# Side-chain chemistry at an antibody interface with the RCK C-terminal domain of RB4869

A protein surface that mixes charged and nonpolar groups poses a double problem. A binder gains by covering hydrocarbon, but it must also replace the water it strips from nearby charges and backbone amides. The RCK C-terminal domain of RB4869, an uncharacterized transporter from Rhodopirellula baltica, presents such a surface, with arginines set among hydrophobic side chains on strands bordered by loops.

The target sequence is: GQSSAEIAESNSIGRRVVRIANPVVSGKRPSDIVAFADSPCQMSRVQREGRWRPTPPDYQFEIGDDVMLVGGASEIRRVSETLGE

The starting antibody Fv is: VH: QVQLQQSGTELKKPGASVKISCKATGYTFPDDIMEWIKQRPGHGLEWIGEILRGRGLTNYNENFKGKATFTANTSSNTVYMQLSSLTSEDSAVYYCARGDFFTELGYWGQGTLVTVSA VL: DIVMTQSQKFMSTSVGDRVSVTCKASQNIFGFLAWYQEKPGQSPKTLIYSASTRYSGVPDRFTGSASGTDFTLTITNVQSEDLAEYFCQQYLGNLSTFGGGTKLEIK

Predicted complex (target, then binder):
């Protein structure tokens, strides 16, 4: 194990598009999800039916939505797993 | 009344460094992205990079790695950009602006003129 | 890297005219594009974001539109105060880029 590249990425802002696929989160708000509370990252944009827009304050997850997560790499990975990736 | 207030004009000699501040007022979102932009006459606008204030995470344009360093003081809603090893090519107006949420609020700082001359 | 090209560096028009400033992206940016106005002696101000959404307080004579990777800022009924340089910016991902700018002169 090694990697200077992995260490360099730990200080970077990550952005990742994640498809909502976990039925457990369907209909819930991000604030209702423990993984968001424990591993906070921002959800900057959402896409439904081909249209990207800023995430509304009252957003509720729907299966099939795409969301853009913004934050550190480990937080994004944990939230992504919760959302169904 | 969102405002991004930047520190004042800097006159520097080659080889020095400079630290520019950008204080956000009029909103209470501690975790947002702040961008930095360079403007020289004839060179347009160049994106320097961004900082996620609450986490201190950064991305830099490759052309500015080693030149620019971003830091933040979350309790004062202030971000900083330090430019090192100044040359005449660093003479420019520097702007802070809000990043990923930038276009919804659409706000730029007033700019900070940096002049580097012997 | 996403290159933003504003092919005309200078444009000249008259009060009351209609003018279009163009910007082309080197790849799909999904409408994550902003237009800025920089008047002499002032900092840039946001005119348009999300390719076509006017920022609060911007007169409706400023309109943004998109077709694929071609983006257009249209100014109708041009006023003398529209003398400015106009820039596009893509903000899709971790690296943002600006177009080279278009200076609009009013005659």
């Amino acid at each position: 194990g090694q990697s200077s590249a992995e260490i360099a990425e730990s200080n970077s802002i990550g952005r990742r598009v994640v498809r909502i696929a976990n039925p457990v989160v369907s209909g819930k708000r991000p604030s209702d999800i423990v993984a968001f509370a424990d591993s906070p990252c921002q959800m900057s944009r959402v896409q439904r039916e081909g249209r990207w827009r800023p995430t509304p304050p009252d957003y509720q997850f729907e299966i099939g939505d795409d969301v853009m997560l913004v934050g550190g790499a480990s937080e994004i990975r944990r939230v992504s797993e919760t959302l169904g990736e | 009344q969102v405002q991004l207030q930047q520190s004042g004009t800097e006159l520097k000699k080659p080889g020095a460094s400079v630290k520019i501040s950008c204080k956000a007022t009029g909103y209470t979102f501690p975790d947002d992205i702040m961008e930095w932009i360079k403007q020289r006459p004839g060179h347009g606008l160049e994106w320097i990079g961004e900082i996620l204030r609450g986490r201190g995470l950064t991305n830099y344009n490759e052309n500015f790695k080693g030149k620019a360093t971003f830091t933040a003081n979350t309790s004062s809603n202030t971000v900083y950009m330090q430019l090192s090893s100044l040359t005449s090519e660093d003479s420019a107006v520097y702007y802070c602006a809000r990043g990923d949420f930038f276009t919804e609020l659409g706000y730029w700082g007033q700019g900070t003129l940096v002049t580097v001359s012997a | 890297d996403i290159v933003m090209t504003q092919s005309q560096k200078f444009m000249s028009t008259s009060v009351g005219d209609r003018v279009s400033v163009t910007c082309k992206a080197s790849q799909n940016i999904f409408g994550f594009l902003a237009w800025y106005q920089e008047k002499p002696g002032q900092s840039p101000k946001t005119l348009i974001y999300s390719a076509s959404t006017r920022y609060s307080g911007v007169p409706d004579r400023f309109t943004g539109s998109a077709s694929g990777t071609d983006f257009t800022l249209t100014i109708t009924n041009v006023q003398s105060e529209d003398l400015a340089e106009y820039f596009c910016q893509q903000y899709l991902g971790n690296l943002s880029t600006f177009g080279g700018g278009t200076k609009l002169e009013i005659k």

Residues are numbered sequentially along each chain, not by an antibody scheme. All structures and effects on binding are computed rather than measured, and may be mistaken. Each step makes one or two swaps in the reference, meaning the best design up to that point, and is compared with it.

In the starting model, heavy-chain E50, L52, L57 and N59 gather around target I13, and heavy-chain E50 forms a salt bridge with target R15. Light-chain G93 and N94 hydrogen-bond to that same arginine, while light-chain F32 rests against target R45 and W52.

## The surroundings of target R45

Step 1 makes the light-chain swap S50D in CDR-L2, where the serine has no lasting contact with the target. Predicted affinity rises, and the variant becomes the reference. The aspartate lies against target R45 and forms a salt bridge with it. Elsewhere, light-chain F30 settles against target W52, and the backbone of heavy-chain D31 loses its hydrogen bond to target Q42. The gain probably comes from giving the arginine a negatively charged partner, which serine cannot be.

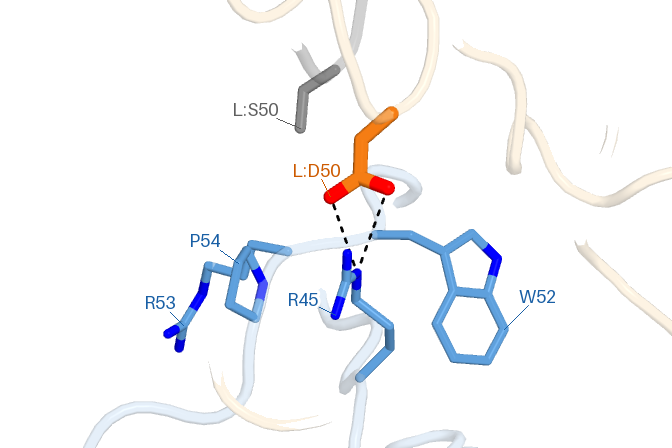
Light-chain S50D beside target R45, W52, R53 and P54, with the old side chain in gray, the new one in orange and target residues in blue. Only one of the repeated predictions is pictured each time, with dashes for its possible hydrogen bonds; the description keeps to bonds found in a majority of the models.

Step 2 combines heavy-chain T103G in CDR-H3 with light-chain D50S. The threonine only grazes target R45 and P54, whereas the aspartate holds the salt bridge to R45. The pair is predicted to weaken binding greatly, and the reference stands. The glycine makes no persistent contact, and the serine merely brushes target P54. Loss of the charge pair is the likelier cause, although this step cannot separate the swaps.

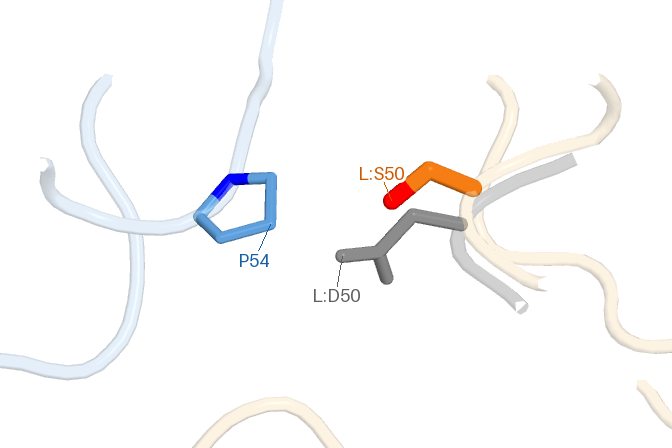
Light-chain D50S near target P54, with the old binder laid onto the new pose.

## CDR-H2 and the target loops, with neighboring light-chain sites

Step 3 pairs heavy-chain R55Y in CDR-H2 with light-chain L92F in CDR-L3. The arginine, salt-bridged to target E75 in the starting model, lies against target P40 in the reference, and the leucine skims target R15 and M68. These swaps are predicted to strengthen binding, and both are carried forward. The tyrosine covers target S39 and P40 and hydrogen-bonds to the S39 backbone, while the phenylalanine presses against target M68. Light-chain N94 trades its hydrogen bond to the target I13 backbone for one to the R15 backbone and meets G14, and light-chain G93 loses its bond to target R15. Aromatic rings offer broad faces to proline and methionine, so either swap could account for the gain.

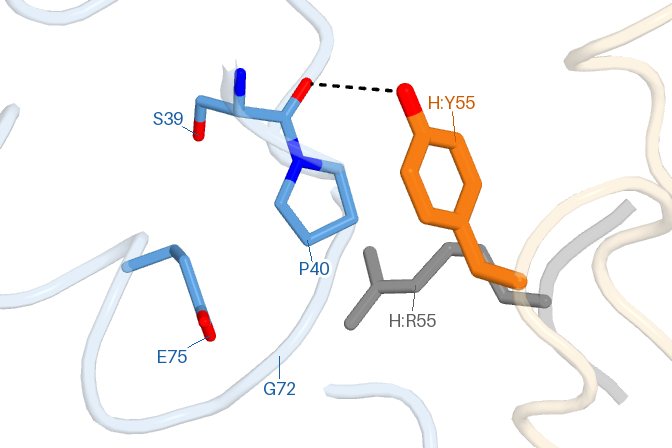
Heavy-chain R55Y with target S39, P40, G72 and E75.

Step 4 introduces heavy-chain L57T, replacing a leucine that lies against target N11 and I13. Predicted affinity falls sharply, so the leucine stays. The threonine still reaches target I13 and now meets S12. Light-chain F30 gains contact with target V17, but light-chain N94 loses a hydrogen bond to target R15. A shorter, more polar side chain probably makes a poorer cover for the isoleucine and its loop.

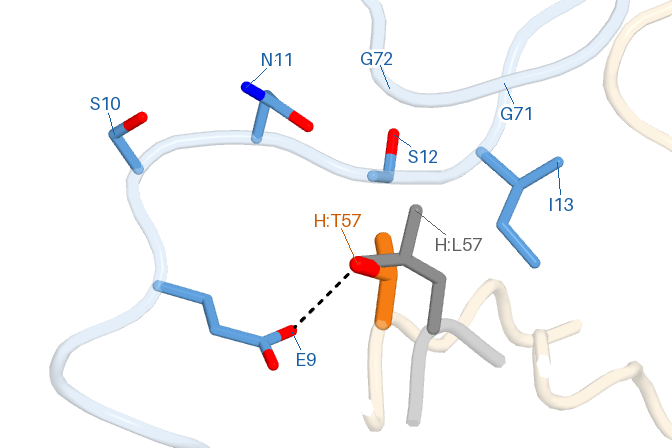
Heavy-chain L57T beside the target segment from E9 to I13 and target G71 and G72.

Step 5 makes the light-chain swap D50G, at the aspartate paired with target R45. The result is a large fall in predicted affinity, and the swap is discarded. Glycine has no stable contact with the target. Light-chain F92 picks up target V17, and light-chain N94 again loses a hydrogen bond to target R15. Since serine and glycine both fare worse than aspartate, the carboxylate appears to be what matters here.

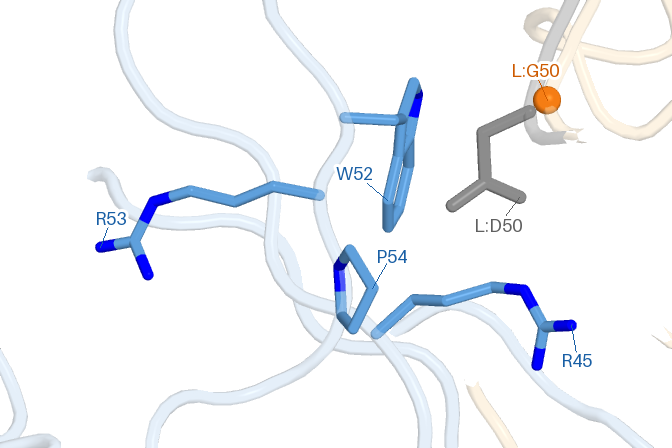
Light-chain D50G with target R45, W52, R53 and P54.

Step 6 tests heavy-chain N59P, where the asparagine lies against target I13 and hydrogen-bonds to its backbone. Binding is predicted to weaken severely, and the reference is kept. The variant cannot be placed reliably on the target, so its contacts are unknown. Proline lacks the amide side chain that made the hydrogen bond and may also distort the antibody's own strand, either of which could explain the loss.

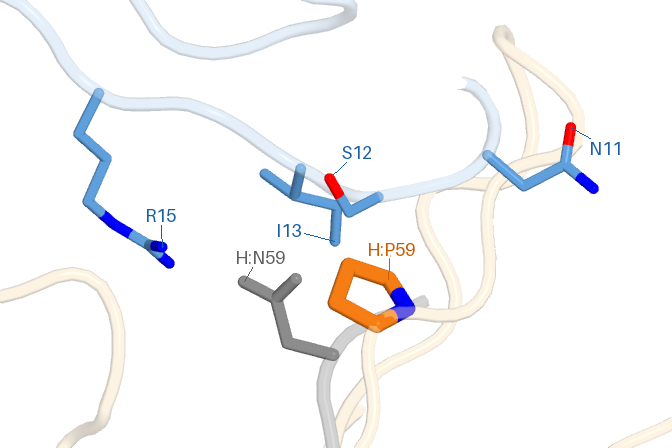
Heavy-chain N59P near target N11, S12, I13 and R15, with the variant laid onto the earlier design's pose.

Step 7 makes heavy-chain I51T, at a residue in only glancing contact with target I13. Predicted affinity is essentially unchanged, and the swap is not adopted. The threonine touches that isoleucine just as lightly, while the backbone of heavy-chain F101 gains a hydrogen bond to target R45. This position seems to contribute little of the surface that covers target I13.

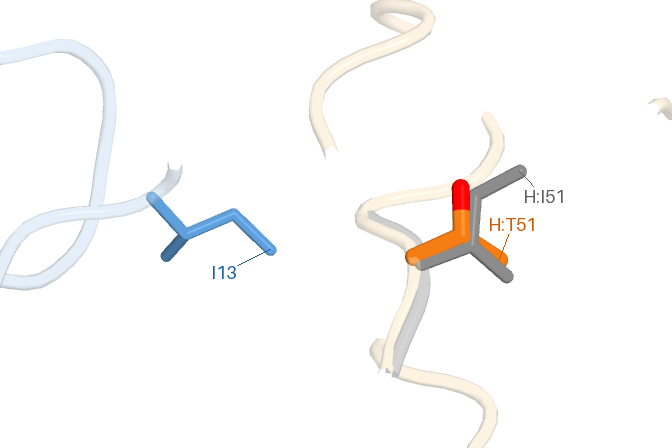
Heavy-chain I51T and target I13.

## The CDR1 loops and the heavy-chain rim

Step 8 joins heavy-chain I33L in CDR-H1 to light-chain F30N in CDR-L1. The isoleucine has no regular target contact, and the phenylalanine only brushes target W52 in the current reference. Predicted affinity rises, making this variant the new reference. The leucine lightly touches target I13, R15 and V70, and the asparagine sits against target W52. In addition, heavy-chain L52 reaches target P40 and heavy-chain T58 hydrogen-bonds to the target N11 backbone. The antibody may be seating itself more closely, but neither swap can be credited alone.

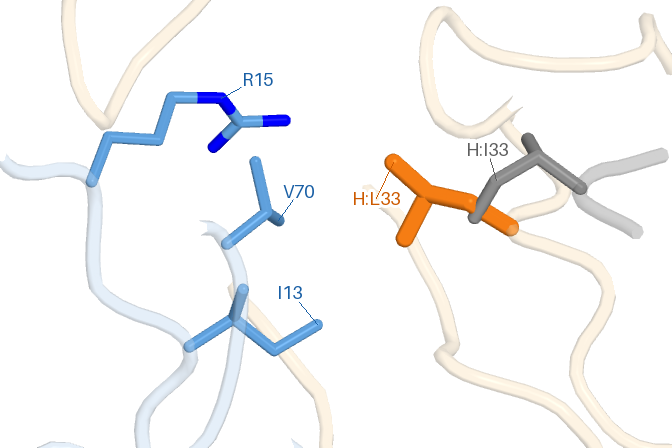
Heavy-chain I33L with target I13, R15 and V70.

Step 9 combines heavy-chain Y55H with light-chain D50S, replacing the tyrosine on target S39 and P40 and the aspartate on target R45. Together they are predicted to weaken binding by a wide margin, and neither is kept. Histidine retains contact with target P40 but not S39, and serine has no settled partner, although light-chain Y91 now lies against target R45. Heavy-chain L52 and L57 lose target P40, and heavy-chain T58 loses its bond to target N11. The missing salt bridge probably explains much of the fall, leaving the histidine's share uncertain.

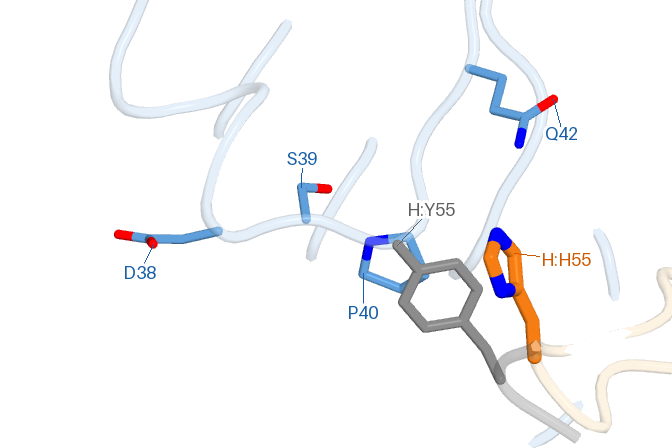
Heavy-chain Y55H with target D38, S39, P40 and Q42.

Step 10 makes the heavy-chain swaps G54A and T103G. The glycine has no consistent target contact, and the threonine just reaches target P54. Predicted affinity stays about level, and the reference is retained. Neither new residue engages the target. Heavy-chain E104 gains a salt bridge with target R45, heavy-chain T58 and N59 lose their hydrogen bonds to the target backbone, and light-chain N94 rearranges its bonds to target I13 and R15. These changes may offset one another. The tolerance of heavy-chain T103G also points to light-chain D50S as the main cause of the fall in step 2.

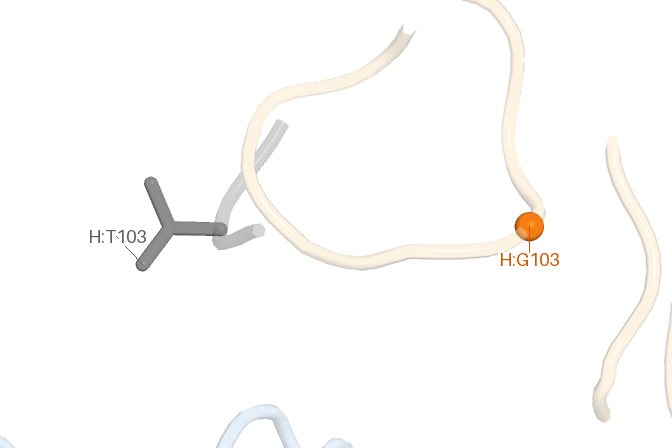
Heavy-chain T103G, with the old binder laid onto the new pose and no target residue near enough to be drawn.

Step 11 pairs heavy-chain T103G with heavy-chain F29Y, changing the threonine that grazes target P54 and a CDR-H1 phenylalanine with no sustained contact. There is no appreciable change in predicted binding, so the reference holds. Neither replacement finds a steady partner. Heavy-chain T58 and N59 lose the same hydrogen bonds as before, and light-chain N94 shifts from the backbone of target R15 to that of I13. Both swapped positions appear peripheral to recognition.

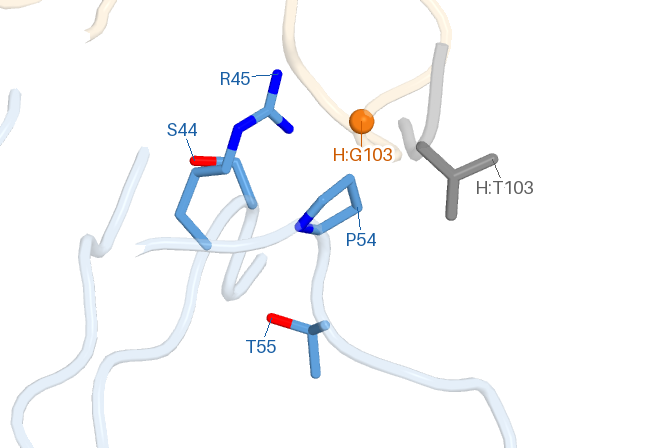
Heavy-chain T103G with target S44, R45, P54 and T55.

## The flanks around target W52 and P40

Step 12 makes the light-chain swaps F32Y and G93Y. The phenylalanine lies across target R45, W52 and M68, and the glycine has marginal contact with target R15. Predicted affinity drops steeply, and the variant is set aside. Light-chain Y32 only grazes target W52, and light-chain Y93 makes no lasting contact. Light-chain N30 loses target W52, while heavy-chain L52 and T58 lose target P40 and N11, respectively. Heavy-chain L57 newly meets target G71, as heavy-chain F101 does target M68. The added hydroxyl may fit poorly in a close-packed patch, or the bulk replacing glycine may disturb CDR-L3.

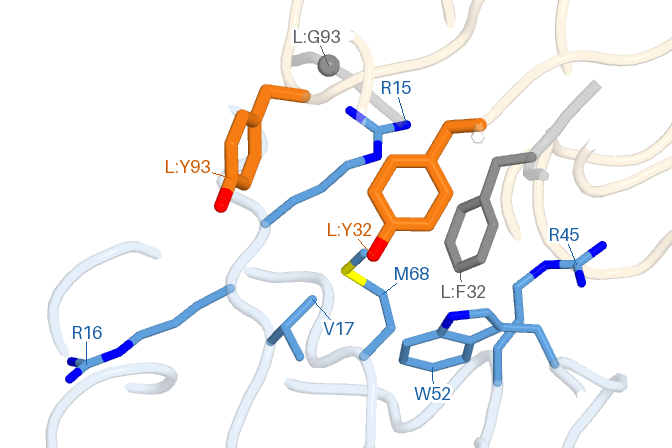
Light-chain F32Y and G93Y with target R15, R16, V17, R45, W52 and M68.

Step 13 combines heavy-chain Y55Q with light-chain Y91H. The first tyrosine engages target S39 and P40, whereas the second only skims target R15 and R45. The combination is predicted to weaken binding and is not carried forward. Glutamine keeps target P40 but loses S39, and histidine retains only a faint contact with target R15. As in step 9, heavy-chain L52 and L57 leave target P40 and heavy-chain T58 loses its bond to target N11. This recurrence suggests that heavy-chain Y55 helps seat its loop, although each step includes another swap.

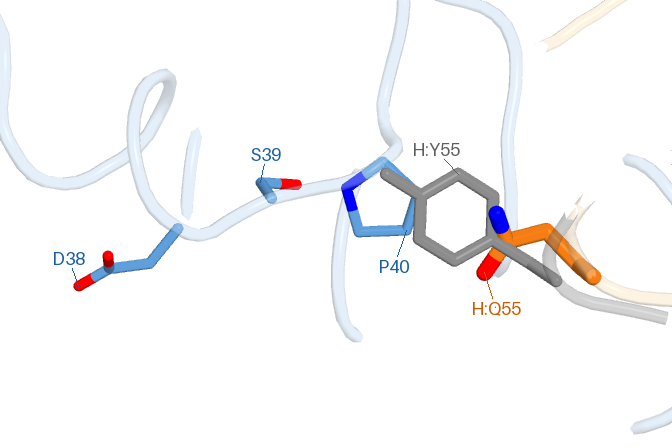
Heavy-chain Y55Q with target D38, S39 and P40.

Step 14 makes light-chain F32I and G93Y, again replacing the ring on target R45, W52 and M68 and the glycine near target R15. Predicted affinity falls, though less than in step 12, and the reference is unchanged. Isoleucine preserves contact with target R45 and W52 but not M68, and the tyrosine reaches target Q2. Light-chain N94 gains a hydrogen bond to the target I13 backbone, while heavy-chain Y55 and T58 lose theirs to target S39 and N11. With light-chain G93Y common to both steps, isoleucine seems better tolerated than tyrosine at light-chain position 32, perhaps because it is wholly nonpolar. The effect of replacing the glycine alone remains unknown.

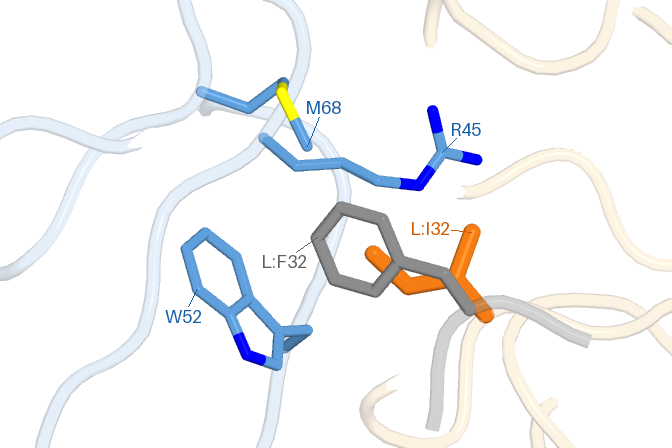
Light-chain F32I with target R45, W52 and M68.

Step 15 introduces heavy-chain R53P, at a CDR-H2 arginine with no enduring target contact. Predicted affinity is much the same, and the reference remains. Proline likewise has no stable partner. The backbone of light-chain N94 gains a hydrogen bond to target R15, and heavy-chain T58 loses its bond to target N11. In contrast to step 6, proline here displaces no interface side chain, which may be why it is tolerated.

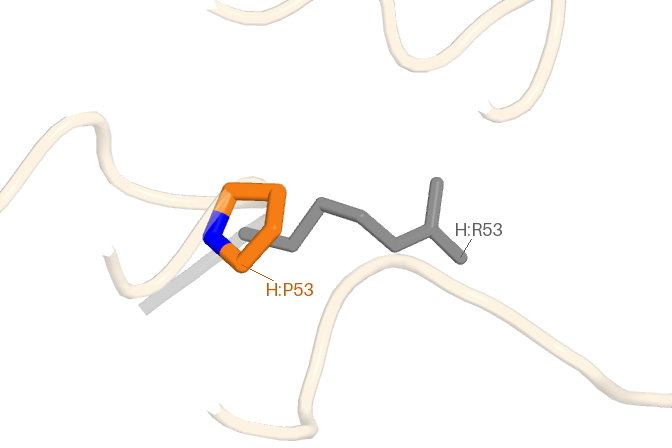
Heavy-chain R53P, with no target residue close enough to be shown.

## The interface as a whole

The best design is the reference established in step 8. It carries heavy-chain I33L and R55Y with light-chain F30N, S50D and L92F. It is predicted to bind far more strongly than the starting antibody, and its interface is modelled with confidence.

Its sequence is: VH: QVQLQQSGTELKKPGASVKISCKATGYTFPDDLMEWIKQRPGHGLEWIGEILRGYGLTNYNENFKGKATFTANTSSNTVYMQLSSLTSEDSAVYYCARGDFFTELGYWGQGTLVTVSA VL: DIVMTQSQKFMSTSVGDRVSVTCKASQNINGFLAWYQEKPGQSPKTLIYDASTRYSGVPDRFTGSASGTDFTLTITNVQSEDLAEYFCQQYFGNLSTFGGGTKLEIK

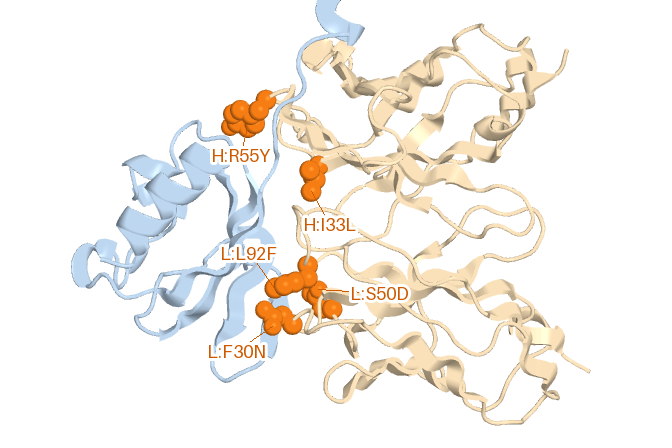
The whole final complex, with the target in pale blue, the binder in pale orange and the side chains that differ from the start as orange spheres.

The predictions favor a binder that meets the target's arginines with carboxylates. The clearest case is light-chain D50 opposite target R45. Heavy-chain E50 and D100 pair with target R15 in the final model, although neither is varied here. Around target I13, the favored arrangement combines nonpolar cover from heavy-chain L52 and L57 with hydrogen bonds to the nearby target backbone from heavy-chain T58 and N59 and light-chain N94. On the flanks, where the evidence comes from paired swaps, the models favor tyrosine at heavy-chain position 55 for target S39 and P40, and phenylalanines at light-chain positions 32 and 92 for the patch formed by target R45, W52 and M68, with light-chain N30 alongside.

The predictions disfavor removing the carboxylate of light-chain D50, shortening heavy-chain L57 to threonine and replacing heavy-chain N59 with proline. Less certainly, they argue against histidine or glutamine at heavy-chain position 55, and against changing light-chain F32 while putting tyrosine in place of light-chain G93. The swaps tried at heavy-chain positions 29, 51, 53, 54 and 103, which have little or no target contact, offer no predicted gain.